# Fitting a minibinder to a Kosakonia LprI-like protein

A phenylalanine marks this site, offering its aromatic ring where a loop meets a helix, with hydrophobic and acidic side chains nearby. It belongs to the target, a lysozyme inhibitor LprI-like N-terminal domain-containing protein from Kosakonia. All structures and effects on binding here are computed estimates, presumably reasonable but never measured.

Target sequence: MKAYALVSLLLLFSHHAYSAQKSISHCIEQYGENNDECLADVNDTSEAALNKAYEAKLKEIASFDYTRWWRGSQEQKDRMLATYKQNQKEWLQYRNSYCELVSTQAMGTHVFGEAMLGCVLNMNALRIDQINKIRL

Starting 66-residue minibinder: MTEEQRELEEEARQAVKDAPRMTAQEAQRTLLRMIFKGERLYPDGLKNPVFRGYLEAYFEEMRKLD

In silico complex, binder last:
């Protein structure tokens, strides 16, 4: 693979991914006042990505050979698994209340839903990064 | 009142009843869908007292989730 061909492939991949994904601004520009289903799809896509990251790490923890840890035990692994599940449950509750909080001043305006969804998208992206950084 | 508005109001009533049994993700999805539809269906948006009343009841139920 020549360097030019690698750069071309990366550019094509980038352009394809960008043009295939919906965004809040795309929904508003394309559908105007009839954007509700488009925005719902943006939310569903973000939630699916979060769930995918969560499930992938859950499987990684569940399948990990705990004897590779310093003085590792089944109890240590079971505790990590239980903690991970509980942490995600608590984080989702936190995210919901946080996004309600930061959207409060927009309540009663035409941008309230946009503000709420923007918060959720940002929080989900940051959380996916956090999940991916958990080392075993 | 339009048929879509009537349907949204019924959805909001059902969501308030269902809220204690919702997961955080179900609650968030339901809330956003009601907001997006409400912005479209009501001329004064979320300032409509009936629609805002449903949203306020829903927020109260969400604060009870654990």

The binder meets the target mainly through helix 2, helped by the following loop and helix 3. Each trial modifies the best design so far and is compared with it.

## Trial 1

Q: How is Q25D predicted to fare against the target, compared with the starting design?

A: It fares worse and is dropped. Gln25, in binder helix 2, hydrogen-bonds to target Glu47 and Asn51 and rests against Leu92. Aspartate keeps the leucine contact but loses the hydrogen bonds, and its negative charge probably repels the nearby Glu47.

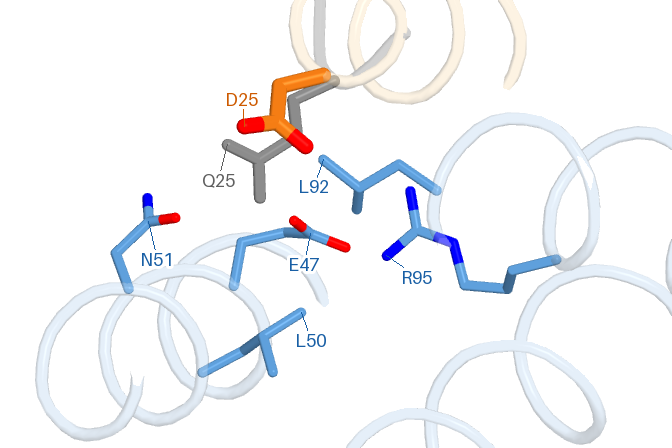
Q25D near target Glu47, Asn51 and Leu92, with the old side chain gray, the new one orange and target residues blue. Here and below, any dashes link polar atoms that lie close in one sampled model; a bond that most other predictions lack is treated as absent in the text.

## Trial 2

Q: Briefly, what does Q25N do to predicted binding?

A: It impairs it greatly. Asparagine hydrogen-bonds to target Arg95 instead of Glu47 and Asn51. Since this shorter amide is neutral, the position seems to need glutamine's reach, and binder Gln25 stays.

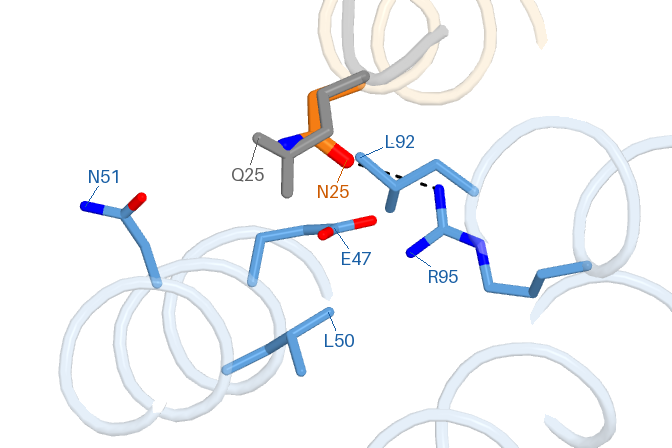
Q25N near target Glu47, Asn51 and Arg95.

## Trial 3

Q: What is the predicted effect of Q28F+F59L on binding?

A: Neutral. In binder helix 2, Phe28 gives up glutamine's hydrogen bond to target Asn43 and adds packing against Met116. In helix 3, Leu59 loses phenylalanine's contacts with target Met107 and Phe112 and only grazes Glu100. Gains and losses may roughly cancel, and the pair is not kept.

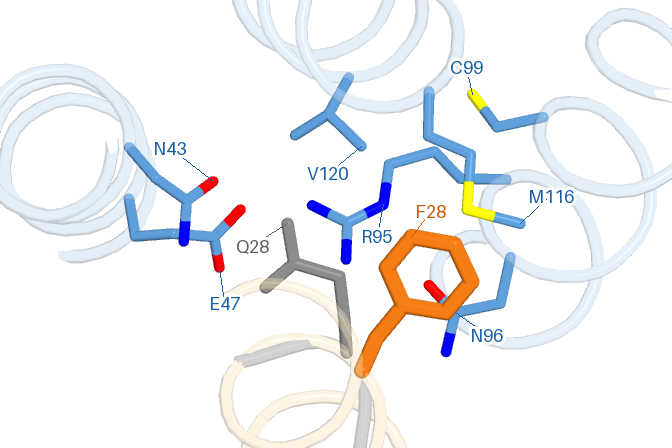
Q28F among target Asn43, Asn96, Met116 and Val120.

## Trial 4

Q: Could K47G+F59L cost the binder some of its grip?

A: No, the predicted grip tightens, and both substitutions carry forward. Glycine removes the binder loop's faint contact between Lys47 and target Gly108, while Leu59 only brushes target Glu100 and Met107. Elsewhere, binder Glu39 gains hydrogen bonds to the backbone of target Phe112 and Gly113, and binder Leu32 reaches target Leu117. Smaller side chains may let helix 2 settle better, but neither substitution can be credited alone.

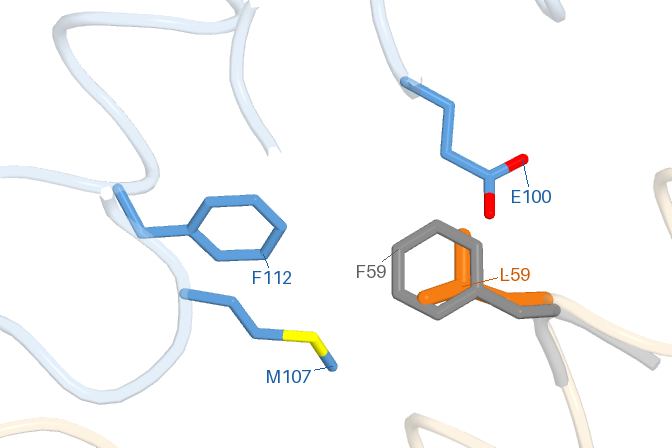
F59L beside target Glu100, Met107 and Phe112.

## Trial 5

Q: How is L46V predicted to fare, compared with the best design so far?

A: It fares better and is kept. Leu46, in the binder loop, lies against target Phe112. Valine holds that contact and adds target Gly108, suggesting that its compact, branched shape suits this corner. Binder Glu39 also shifts its hydrogen bonding from the target backbone to His110.

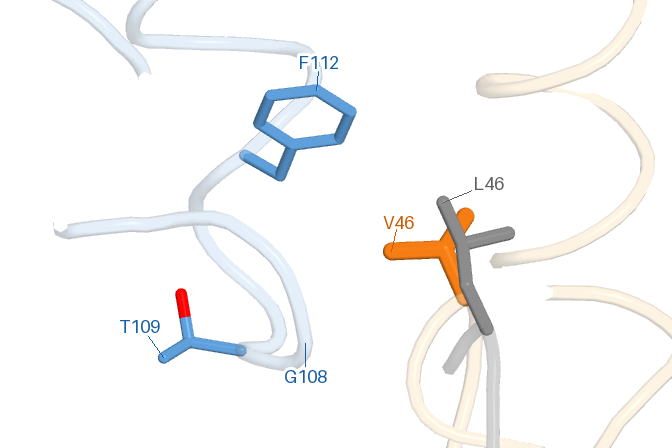
L46V beside target Gly108, Thr109 and Phe112.

## Trial 6

Q: What does Q28A+E39K do to predicted binding?

A: It impairs it severely, so the pair is discarded. Binder Gln28 normally nestles against target Asn96 and Val120, and binder Glu39 hydrogen-bonds to target His110. The variant cannot be placed reliably on the target, so lost packing and reversed charge are only possible causes.

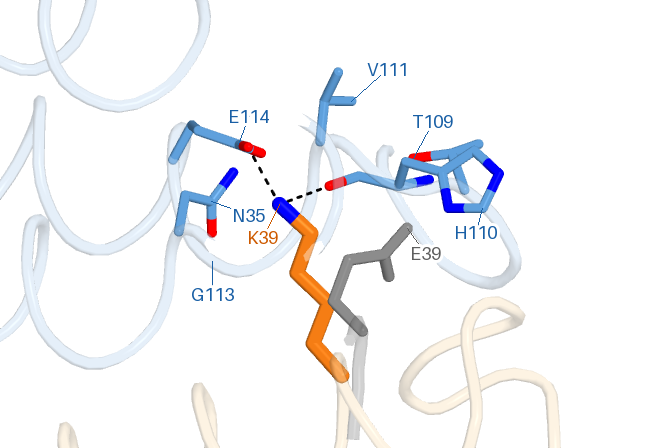
E39K near target Thr109, His110 and Gly113.

## Trial 7

Q: What is the computed effect of Q28F alone on binding?

A: Strongly negative, so binder Gln28 remains against target Asn96 and Val120. No dependable arrangement of the complex emerges with phenylalanine. The same ring is tolerated in trial 3, before the loop substitutions, so room for it may depend on how the rest of the binder sits.

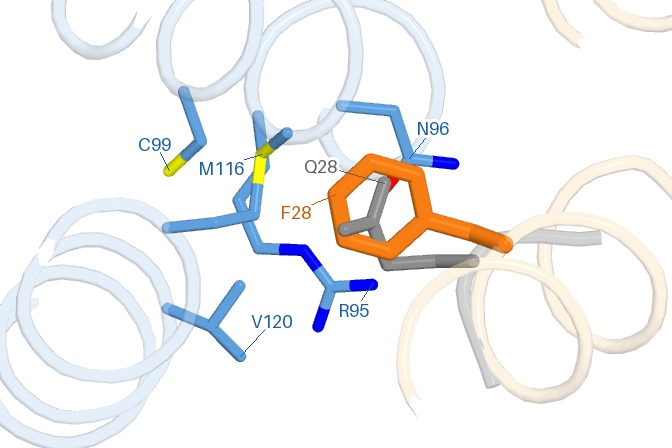
Q28F near target Asn96, Met116 and Val120.

## Trial 8

Q: Could Q28M+L31W cost the binder some grip?

A: Yes, the modelled grip loosens sharply, and neither is kept. Binder Met28 retains target Asn96 and Val120 and adds Met116. Binder Leu31 only skims Met116, whereas tryptophan presses against it and target Phe112. However, binder Glu56 and Leu59 leave target Met107, and binder Glu39 trades its hydrogen bond with target His110 for one to Gly113's backbone. The added bulk may displace useful contacts.

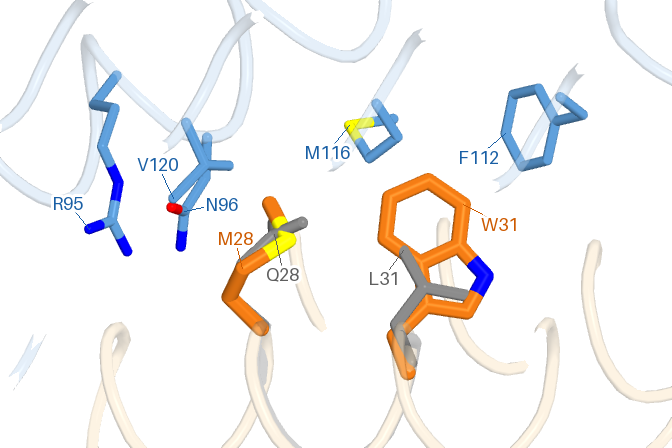
Q28M+L31W near target Asn96, Phe112, Met116 and Val120.

## Trial 9

Q: How is G45S+L59K expected to fare against the target?

A: It fares far worse and is set aside. In the binder loop, Ser45 meets target Thr109, where glycine only brushes His110. Binder Lys59 loses leucine's packing against target Met107 and scarcely reaches Glu100, despite their opposite charges. Binder Arg52 also leaves Met107, so poorer coverage of that methionine may contribute.

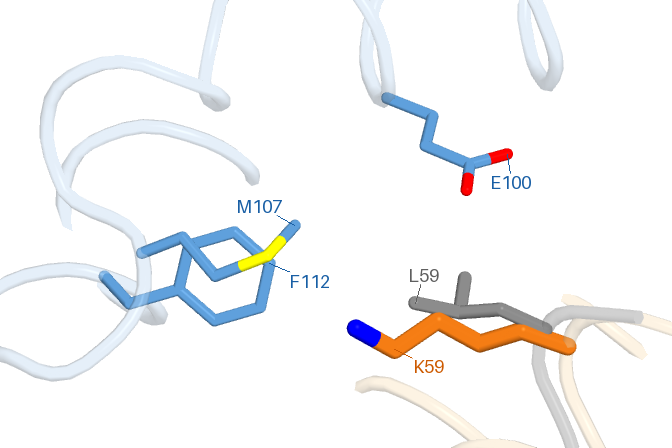
L59K beside target Glu100, Met107 and Phe112.

## Trial 10

Q: Briefly, what does V16I+Y58F do to predicted binding?

A: It improves it, and both carry forward. Neither position 16 in binder helix 1 nor position 58 in helix 3 touches the target consistently, before or after. Binder Gln28 exchanges packing against target Asn96 for a hydrogen bond to Asn43, and binder Arg52 gains target Gly108. The more hydrophobic side chains may adjust the binder's own packing, but their direct contacts offer no explanation.

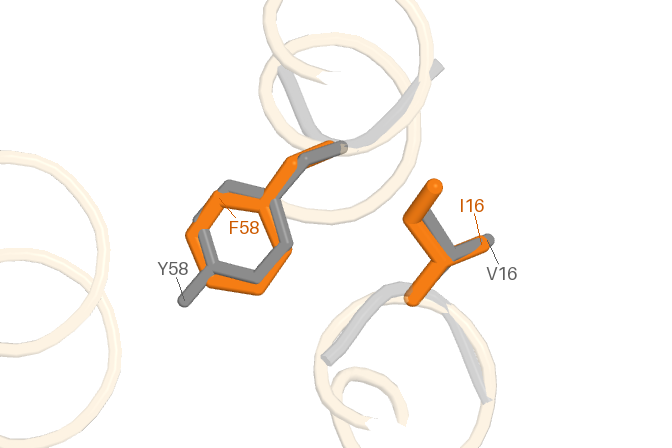
V16I+Y58F, with no target residue close enough to draw.

## Trial 11

Q: What is the predicted effect of Q25K+Q28F on binding?

A: Strongly negative, so both glutamines stay. Binder Lys25 could in principle pair with target Glu47, yet it only grazes Glu47, Asn51 and Leu92, losing glutamine's hydrogen bonds. Binder Phe28 gains target Asn96 and Met116 but forfeits the bond to Asn43. Extra packing apparently cannot replace these polar contacts.

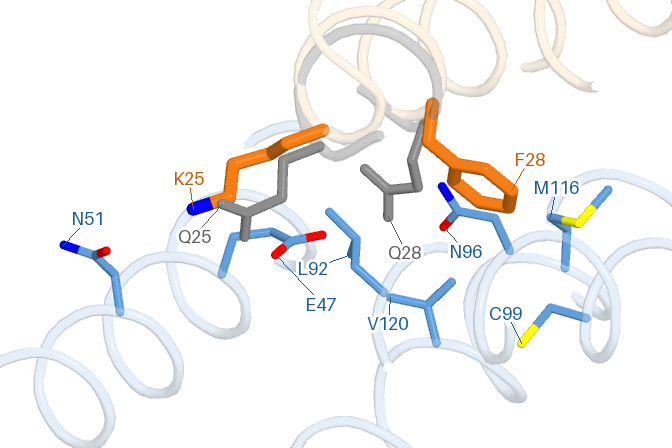
Q25K+Q28F near target Glu47, Asn51, Asn96 and Met116.

## Trial 12

Q: Could L32T+V46L weaken the binder's hold?

A: Yes, the predicted hold weakens greatly, and the pair is rejected. Binder Leu32 normally sits against target Asn43 and Met116, and binder Val46 against target Gly108 and Phe112. The variant's placement is uncertain. It reverses trial 5 and puts a smaller, polar residue into helix 2's hydrophobic face, and either change could contribute.

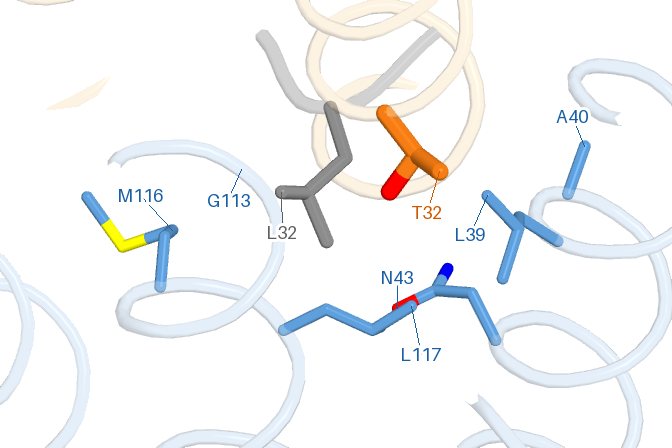
L32T among target Leu39, Asn43, Met116 and Leu117.

## Trial 13

Q: How is L31M+R40Y predicted to fare beside the best design so far?

A: It fares much worse and is dropped. Binder Tyr40 loses arginine's salt bridge to target Asp36, and binder Met31 loses leucine's light touch on target Met116. Neither finds a lasting partner, and binder Val46 and Arg52 leave target Gly108. The missing salt bridge is a plausible cause, though it is not tested separately.

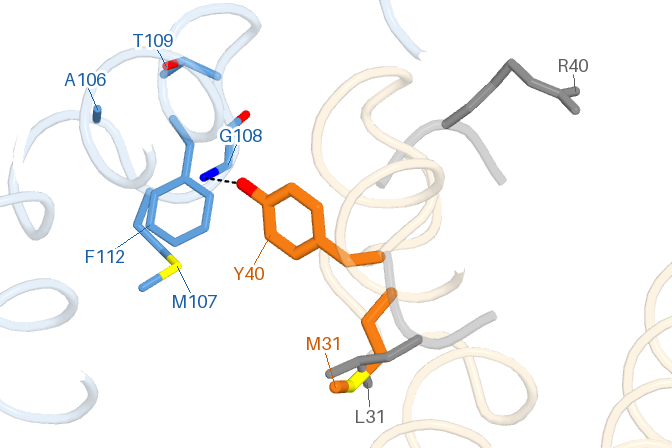
L31M+R40Y, with the old binder laid onto the new pose, near target Met107, Gly108 and Phe112.

## Trial 14

Q: In short, what does E39N+R52L do to computed binding?

A: It has essentially no effect, and the pair is not adopted. Binder Asn39 still hydrogen-bonds to target His110, now through the histidine's backbone. In helix 3, Leu52 covers target Met107 and Gly108 as arginine does, suggesting that this contact depends more on packing than on charge.

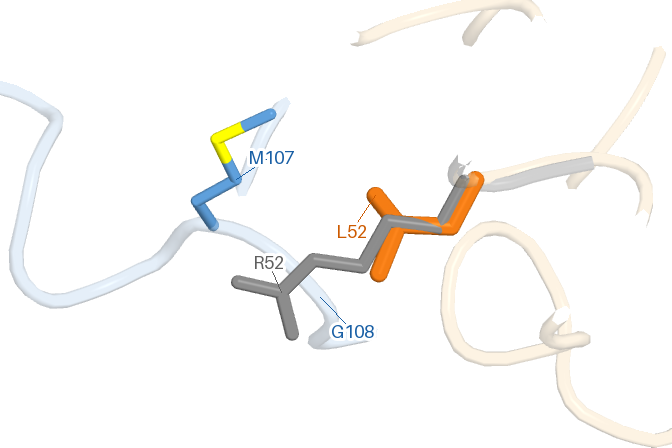
R52L beside target Met107 and Gly108.

## Trial 15

Q: What is the expected effect of L31G+G47L on binding?

A: Strongly negative, so neither is retained. Binder Leu31 and Gly47 only brush target Met116 and Gly108, respectively, and the variant yields no trustworthy arrangement, so contacts explain little. Glycine may destabilize helix 2, or leucine may crowd the loop.

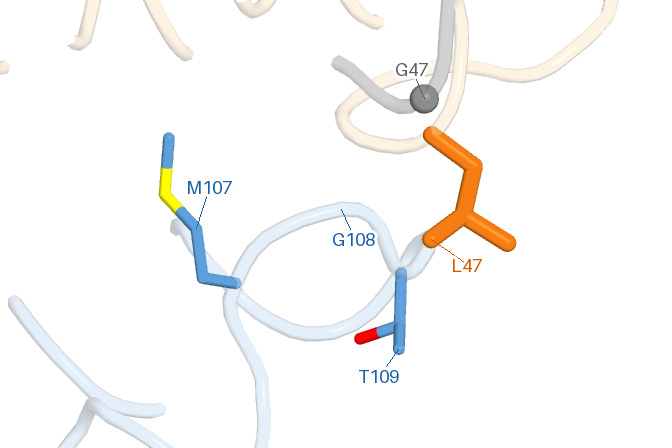
G47L, with the variant laid onto the earlier design's pose, near target Met107, Gly108 and Thr109.

## Trial 16

Q: Could G47A cost the binder some grip?

A: No, the predicted grip stays about as before. Alanine in the binder loop rests against target Gly108, which glycine hardly reaches. A methyl group seems to fit without clear benefit, so Gly47 stays.

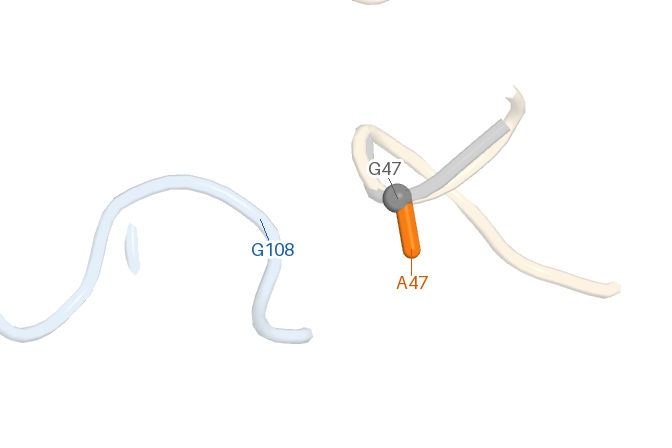
G47A beside target Gly108.

## Trial 17

Q: How is Q28K+R29G predicted to fare against the target?

A: It fares far worse and is discarded. The substitutions remove binder Gln28, which hydrogen-bonds to target Asn43 and touches Val120, and binder Arg29, which forms a salt bridge with target Asp44. The variant has no reliable placement. Losing those partners, perhaps with a helix weakened by glycine, could account for the result.

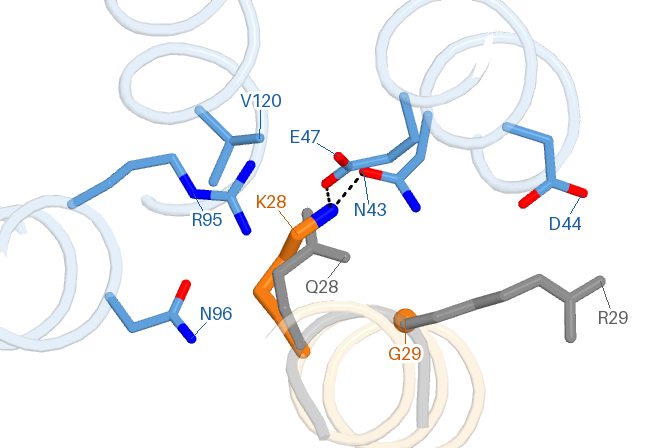
Q28K+R29G near target Asn43, Asp44 and Val120.

## The resulting design

The overall best design comes from trial 10 and carries V16I+L46V+K47G+Y58F+F59L. It is predicted to bind far better than the start, and its interface is modelled with confidence.

Final sequence: MTEEQRELEEEARQAIKDAPRMTAQEAQRTLLRMIFKGERLYPDGVGNPVFRGYLEAFLEEMRKLD

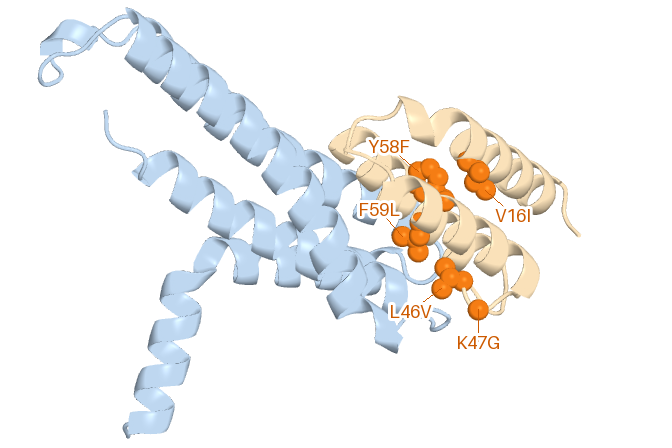
The whole final complex, with the target pale blue, the binder pale orange and side chains that differ from the start as orange spheres.

## What this target wants from a binder

The predictions favor a helix with a hydrophobic center and well-matched polar edges. Binder Leu32, Ile35 and Phe36 cover the target patch around Leu39, Phe112, Met116 and Leu117, although positions 35 and 36 are never varied. Glutamine suits binder position 25, reaching target Glu47 and Asn51, and position 28, reaching target Asn43. Binder Arg29, Arg33, Arg40 and Arg63 pair with target Asp44, Glu37, Asp36 and Glu100, respectively.

Around the target loop, the predictions favor valine at binder position 46, glycine or alanine at 47, and leucine at 59. A hydrogen-bonding side chain at 39 and one that can pack at 52 appear sufficient. Away from the interface, binder Ile16 and Phe58 help as a pair.

The clearest changes to avoid are shortening binder Gln25 and placing a ring at 28 once the loop is trimmed. Paired substitutions also argue, less directly, against glycine or extra bulk in helix 2, polar replacements at 32 or 59, and removing the arginines that meet the target's acidic residues.